Student: The target is a GIY-YIG nuclease family protein from Spirochaetales: MDYGISVQEKGEAVHYSIRWSPLELAERWSINAKVPAVAGVYEIYWMDDHNHLRMLSVGQTHYGGLRSEIRRLTDPELITDTKTKKTLEEQEIWFRYCPSHSPEIMADVVWYFKKTYFPENPGVEHSGRYRKIYMNESAPDKLIWVP

The starting binder is an antibody Fv: VH: EVQLVQSGPELKKPGASVKVSCKASGYSFKKLILNWVRQAPGQGLEWMGWIRAYKNVPTYADDFKGRFVFSLDTSVSTAYLQISSLKAEDTAVYYCERIFNYYNWGQGTLVTVSS VL: DIQVTQSPSSLSASVGDRVTITCITSTDIYKALNWYQQKPGKVPKLLISGASFLLPGVPSRFSGSGSGTDFTLTISSLQPEDVATYYCLQAYDIPYTFGQGTKVEIK

Backbone model:
């Protein structure tokens, strides 16, 4: 229970240190048992035929909480996008999360990772509080990311 | 922490079969993804394939399609490698390796095939 | 299949030397390359995953670099306990492919 985001401000820059939860299989019972019903950031992946995790979604949740949002994002019956629905139906789905109660911290963190994983169309804005955002990750799992 | 404990050494004649076990403890078996890796005496490492416990789906390198079968028994958290119609060239140490999330190796199982 | 060419096949160095081992792949594998250490008579051990991620408990004198087709394992100051055979593995495409290994010895 020591997942979280710590913050160190330095002038016009911020240094975030994010401590991710372990990767988990996206099964309803696992999500209900292991994911807290609190605000935070999340990453959703699918496992390809070569054991590589492919980014499906990265985002934040304020009002619904991590448990509800991860359940929604991994349930193909709740997804209207045909490509995403097919992926959820056919592939192994994995996730990790990090609790955070600050909308501004979450916005900065999600922006940083969106820029990394979806550089052509990140689709989000940072909080606007800093000119530079630095990110340090700690996680029990090492991901081999492929485009 | 997770341990992978393999069955003991086997001495077999050509044409026999062998079943090597790899028991996982200290981790959710459902999340397990296992490589099988072969090392012939004095040689390098050779990837044989893997099996994912969640969907119980094996994948084999081309040279290991046919006589080599990966399987699981979730009730005892154990993976198996079965080799049928053994040949002298099957003499090797066979390793199971947990990949993904955490990485560790079983201690290896020597299979010796001689007439 | 993706070919992996590991070099050198063997090397001999003094304690404290900087040691460099390379793996070159026949096609772009991004960062999907692992480094393993096998000490004499022991089972292999993963040192580095994803080209550059050092596993917990691995001494900081080990480092990995590269992406695409050219990858390097470096031991910044060789120690007696580093005598081993080192293997790279491309884990990008099936079949996964080990390099042929590099035997590291002390002079």
């Amino acid at each position: 229970m020591d997942y979280g985001i710590s913050v160190q401000e330095k002038g016009e820059a911020v240094h975030y240190s994010i401590r991710w939860s372990p990767l988990e299989l996206a099964e309803r019972w696992s999500i209900n048992a292991k994911v807290p019903a609190v605000a935070g950031v999340y990453e959703i992946y699918w496992m390809d035929d070569h054991n590589h995790l492919r980014m499906l979604s990265v985002g934040q949740t304020h009002y619904g909480g991590l448990r509800s949002e991860i359940r929604r994002l991994t349930d193909p019956e709740l997804i209207t996008d045909t490509k995403t629905k097919k992926t959820l139906e056919e592939q192994e789905i994995w996730f990790r999360y990090c609790p955070s109660h600050s909308p501004e911290i979450m916005a900065d963190v999600v922006w940083y990772f969106k820029k990394t994983y979806f550089p052509e169309n990140p689709g989000v804005e940072h909080s606007g509080r800093y000119r530079k955002i630095y990110m340090n990750e700690s996680a029990p799992d090492k991901l081999i990311w492929v485009p | 922490e997770v341990q992978l404990v393999q069955s003991g050494p086997e001495l077999k004649k050509p044409g026999a079969s062998v079943k090597v076990s790899c028991k996982a403890s200290g981790y959710s078996f459902k999340k397990l993804i296992l490589n099988w890796v072969r090392q012939a005496p004095g040689q390098g490492l050779e990837w044989m394939g893997w099996i994912r416990a969640y969907k119980n789906v094996p994948t084999y390198a081309d040279d290991f399609k046919g006589r080599f079968v990966f399987s699981l028994d979730t009730s005892v958290s154990t993976a198996y490698l079965q080799i049928s119609s053994l040949k002298a060239e099957d003499t090797a140490v066979y390793y199971c390796e947990r990949i993904f999330n955490y990485y560790n190796w079983g201690q290896g199982t020597l299979v010796t095939v001689s007439s | 299949d993706i070919q992996v060419t590991q070099s050198p096949s063997s090397l001999s160095a003094s304690v404290g030397d900087r040691v460099t081992i390379t793996c070159i792949t026949s096609t772009d594998i991004y960062k999907a390359l692992n480094w393993y250490q096998q000490k004499p008579g022991k089972v292999p051990k993963l040192l580095i995953s994803g080209a550059s991620f050092l596993l917990p408990g691995v001494p900081s004198r080990f480092s990995g670099s590269g992406s695409g087709t050219d990858f390097t394992l470096t031991i910044s100051s060789l120690q007696p306990e580093d005598v081993a055979t080192y293997y790279c593995l491309q884990a990008y495409d099936i079949p996964y492919t080990f390099g042929q290994g590099t035997k590291v010895e002390i002079k």

What is the site like?

Tutor: It is mostly loops and strands, with hydrophobic L23, M47, L53 and W94, acidic E24, E27, E92 and D141, and a polar stretch from H50 to H52. Numbering is sequential along each chain; antibody residues are marked heavy or light, and the rest are the target's. Every structure and outcome here comes from prediction, with nothing measured in an assay.

Student: In CDR-H1, heavy K31 salt-bridges E24, hydrogen-bonds to the L23 backbone and rests on W94, while heavy I33 grazes M47 and N51. Do K to L at heavy position 31 and I to V at heavy 33 weaken binding?

Tutor: Yes, predicted binding drops sharply, and no reliable pose emerges. Leucine cannot form the salt bridge and valine has less reach, so either could contribute.

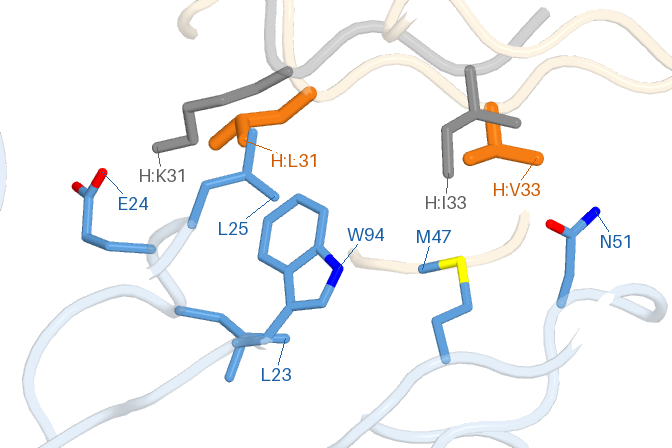
Heavy K31L and I33V near E24, M47 and W94, with old side chains gray, new ones orange and target residues blue. Here and below, any dashes link polar atoms that lie close in one sampled model; some don't hold up in repeat predictions, and the text doesn't count them.

Student: In CDR-H2, heavy K55 lies against E92 and heavy V57 has no steady contact. What's the likely effect of K to R at heavy 55 with V to K at heavy 57?

Tutor: Likely no real change. The arginine bonds to the E90 backbone and the lysine pairs with D49, but heavy K31 loses its backbone bond, perhaps offsetting them. The start remains the best design so far.

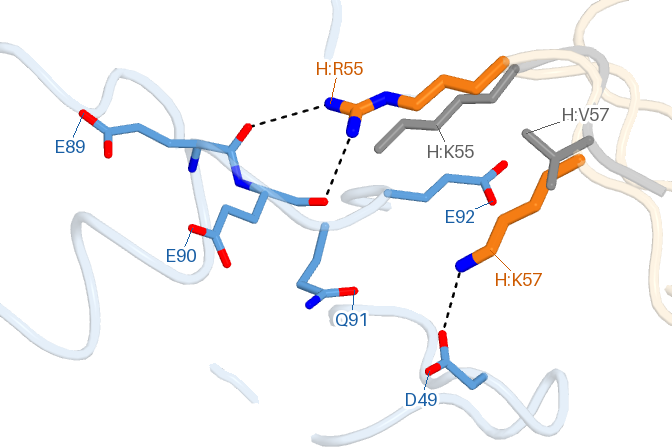
Heavy K55R and V57K near D49, E90 and E92.

Student: I only have budget for improvements. Does K to E at heavy 31, the E24 partner, qualify alongside S to D at light 52, which has no steady contact?

Tutor: It qualifies; predicted binding goes up, and both mutations carry forward. Heavy E31 bonds to the L25 backbone and sits against L25 and W94, while light D52 still finds no steady partner. Trading a salt bridge for a like charge near E24 looks unfavorable, so the contacts don't fully explain the gain.

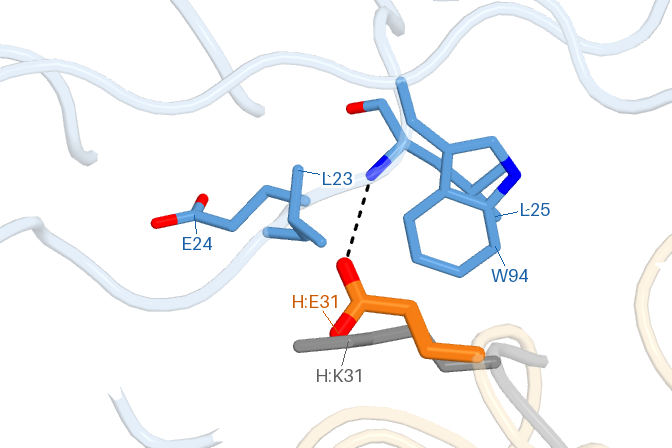
Heavy K31E beside L23, E24, L25 and W94.

Student: Light A32 in CDR-L1 brushes I144 and V146, and framework residue light S49 brushes K142. Rate A to F at light 32 with S to R at light 49: helps, hurts, or neutral?

Tutor: Helps, by prediction, making this the best design so far. The phenylalanine covers H52, I144 and V146. The arginine salt-bridges D141, bonds to the K142 backbone and contacts I144. Both longer side chains plausibly reach surface the small ones left uncovered.

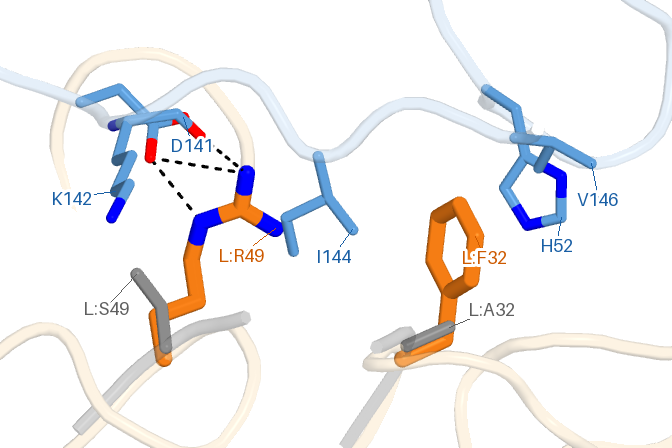
Light S49R and A32F with H52, D141, K142, I144 and V146.

Student: Heavy E31 holds L25 and W94, and light F32 covers that patch around I144. With E to K at heavy 31 and F to A at light 32, is the binder better than the best design so far?

Tutor: No, it's predicted to be poorer. The lysine regains E24 but sits near positively charged K34 and lacks the L25 backbone bond. The alanine only skims I144. Both reversions could cost something, and this design cannot separate them.

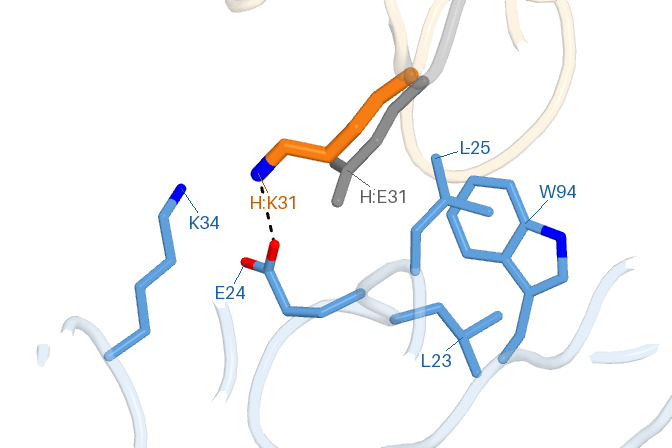
Heavy E31K among E24, L25, K34 and W94.

Student: Heavy R52 contacts M47, hydrogen-bonds to N51 and the D48 backbone, and salt-bridges E92. Heavy F100, in CDR-H3, nestles among L23, M47, L53 and W94. Do R to L at heavy 52 and F to W at heavy 100 weaken binding?

Tutor: Yes, the predicted loss is large, with no trustworthy pose. Leucine can make none of the arginine's polar bonds, and tryptophan may crowd the hydrophobic cluster.

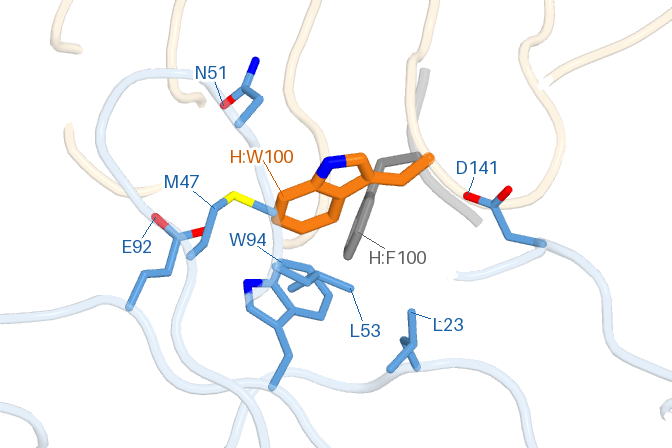
Heavy F100W laid onto the earlier design's pose, near L23, M47, L53 and W94.

Student: Next to heavy F100, heavy N101 touches P22 and L23 and hydrogen-bonds with the L23 backbone and D141. What's the likely effect of F to M at heavy 100 with N to P at heavy 101?

Tutor: Likely a loss in binding. Methionine keeps L23, M47 and W94 but misses L53. Proline, which has no hydrogen to donate, loses both bonds and only grazes L23. The loop probably grips less well at both positions.

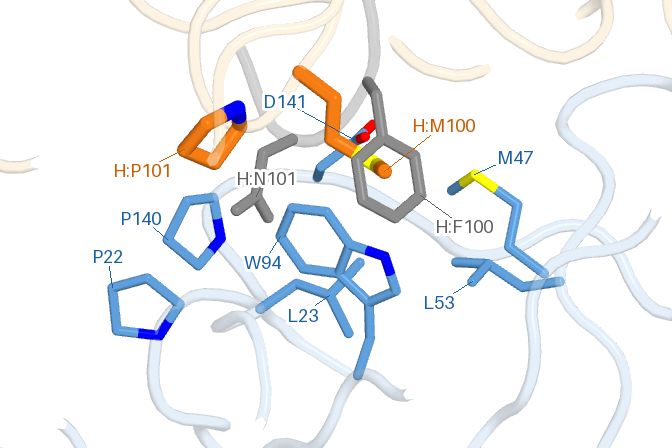
Heavy F100M and N101P near L23, M47, L53, W94 and D141.

Student: Light Y30 rests on V146 and P147, and heavy E31 still holds L25 and W94. Does E to W at heavy 31 with Y to F at light 30 earn a place in my budget?

Tutor: It doesn't; predicted binding goes down. Light F30 keeps both contacts, whereas heavy W31 retains only packing against L25, losing W94 and the backbone bond. That suggests the tryptophan is the costlier mutation, though it isn't isolated.

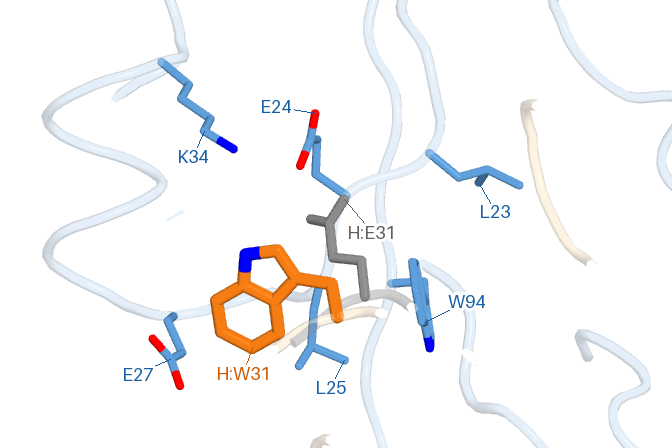
Heavy E31W near E24, L25 and W94.

Student: Heavy R52 links D48, N51 and E92, and heavy N101 links L23 and D141. How would you rate R to Y at heavy 52 with N to A at heavy 101?

Tutor: It hurts badly in the prediction, and no dependable pose is found. Tyrosine lacks arginine's charge and multiple donors, and alanine removes a polar side chain. Both replacements of heavy R52 end this way, suggesting it is an anchor, although each has a companion mutation.

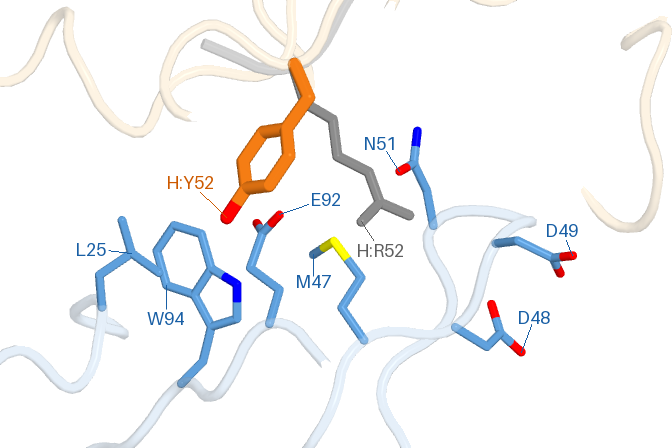
Heavy R52Y laid onto the earlier design's pose, near D48, N51 and E92.

Student: Heavy S28 in CDR-H1 has no steady contact, and heavy N101 sits by P22, L23 and D141. Do S to W at heavy 28 and N to Q at heavy 101 give a better binder?

Tutor: Yes, it's predicted to bind better and becomes the best design so far. The tryptophan lies against L25 and S30. The glutamine keeps both hydrogen bonds and the earlier packing, adding P140 and D141 to the surface it covers. Extra coverage with the bonds intact probably explains the gain.

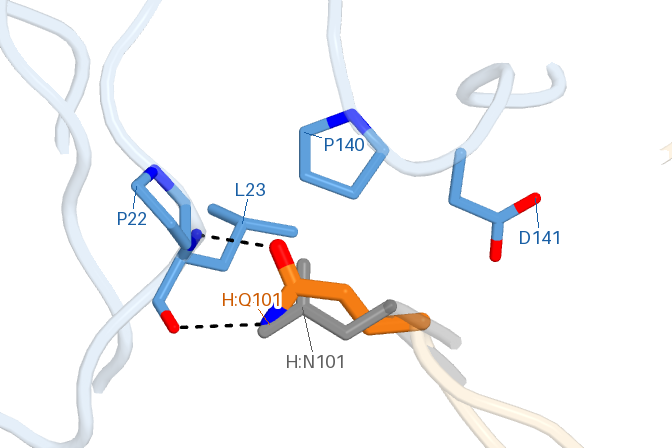
Heavy N101Q with P22, L23, P140 and D141.

Student: Light K31 sits near the like charge of K142, and light R49 holds D141 and the K142 backbone. Do K to M at light 31 and R to M at light 49 weaken binding?

Tutor: Yes, greatly, according to the prediction. Light M31 just brushes K142 and I144, and light M49 merely leans on K142. Several heavy-chain contacts also go. Losing the arginine's salt bridge and backbone bond probably outweighs any relief from repulsion.

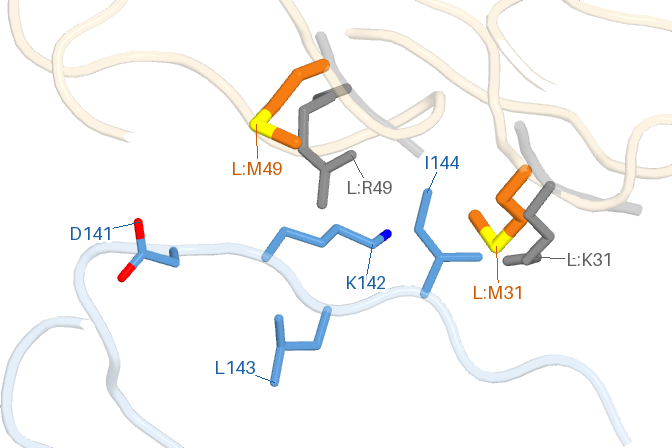
Light R49M and K31M beside D141, K142 and I144.

Student: Neither heavy A53 nor heavy V57 touches the target steadily. What should I expect from A to V at heavy 53 with V to K at heavy 57?

Tutor: Likely no real change. The valine finds no partner, the lysine pairs with D49, and heavy E31 loses its backbone bond. A peripheral salt bridge may add little because water competes for both charges.

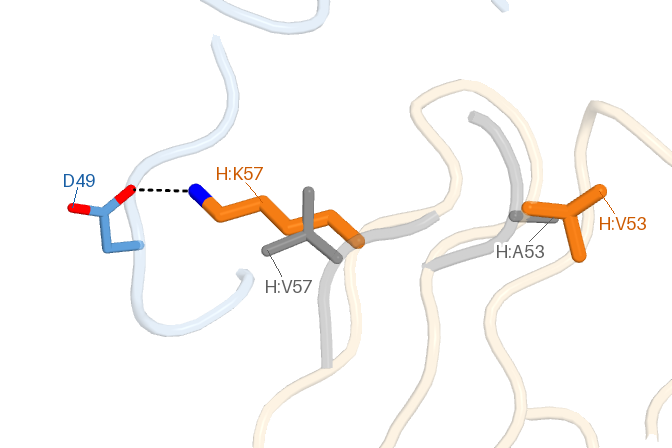
Heavy V57K and A53V, with D49.

Student: Heavy K55 now bonds to the E90 backbone, and heavy V57 remains free. On this background, does K to R at heavy 55 with V to K at heavy 57 qualify for my budget?

Tutor: It doesn't; predicted binding is flat. Arginine makes the same bond as the lysine it replaces, and heavy K57 only skims D49, so little is added.

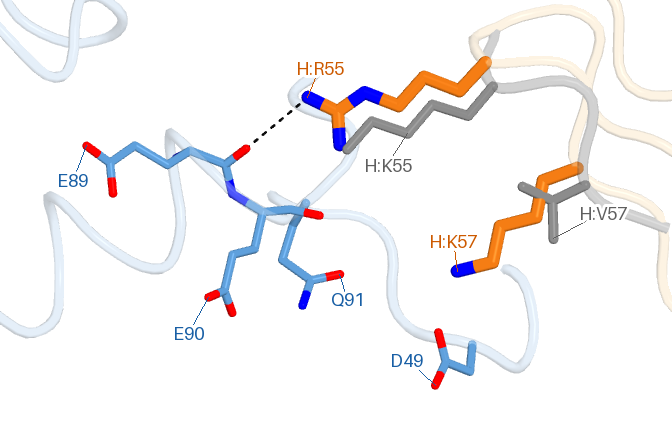
Heavy K55R and V57K near D49, E89, E90 and Q91.

Student: Heavy Y102 rests on P140, and light I94 in CDR-L3 on H50. Rate Y to D at heavy 102 with I to R at light 94.

Tutor: Hurts, and the predicted loss is large. Light R94 keeps H50 and adds hydrogen bonds there and to the D49 backbone. But heavy D102 has no steady contact, and heavy Q101 slips off P22 and L23. Removing the ring may unsettle CDR-H3, though the arginine could share the blame.

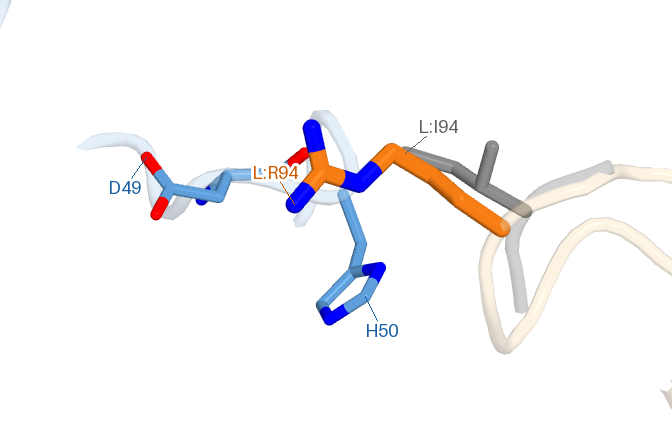
Light I94R beside D49 and H50.

Student: Light Y30 lies on P147, and light Y92 packs against H52 and bonds to it through its own backbone. Is the version with Y to D at both light 30 and light 92 the better binder?

Tutor: No, it's poorer in the prediction. Light D30 loses steady contact, and light D92 keeps only the backbone bond. Short, charged aspartates presumably cannot replace the rings' broad surfaces.

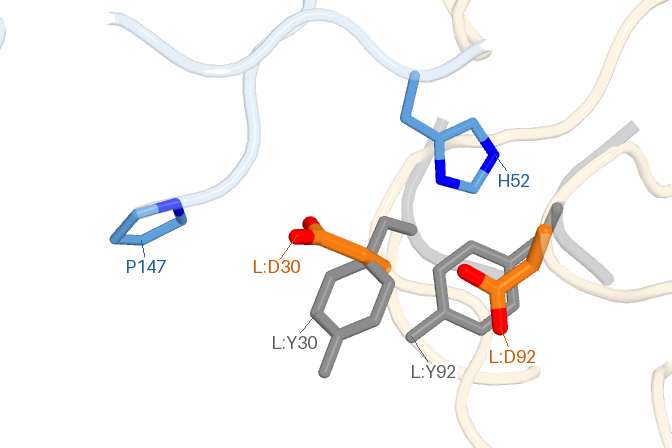
Light Y92D and Y30D near H52 and P147.

Student: Which design is best overall?

Tutor: The one carrying heavy W28, E31 and Q101 with light F32, R49 and D52, the last now salt-bridging K142. Its modelled interface is confident, and its predicted binding is far better than the start's: VH: EVQLVQSGPELKKPGASVKVSCKASGYWFKELILNWVRQAPGQGLEWMGWIRAYKNVPTYADDFKGRFVFSLDTSVSTAYLQISSLKAEDTAVYYCERIFQYYNWGQGTLVTVSS VL: DIQVTQSPSSLSASVGDRVTITCITSTDIYKFLNWYQQKPGKVPKLLIRGADFLLPGVPSRFSGSGSGTDFTLTISSLQPEDVATYYCLQAYDIPYTFGQGTKVEIK

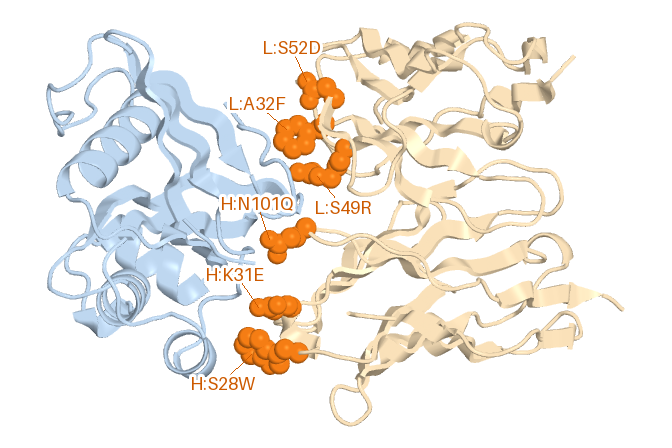
The whole final complex, target pale blue and binder pale orange, with side chains that differ from the start as orange spheres.

Student: So what does this target want from a binder?

Tutor: Mutations came in pairs, so individual credit is inferred. The predictions favor phenylalanine at heavy 100 in the L23, M47, L53 and W94 cluster, and arginines at heavy 52 and light 49, facing E92 and D141 while bonding to nearby backbone. They favor glutamine at heavy 101 and glutamate at heavy 31 for backbone bonds to L23 and L25. Aromatic rings suit heavy 28 and 102 and light 30, 32 and 92, covering L25, P140, P147, I144 and H52.

They argue against uncharged replacements for those arginines, aspartate in place of the tyrosines, proline or alanine at heavy 101, and leucine or tryptophan at heavy 31. Adding positive charge toward D49 brings no predicted gain.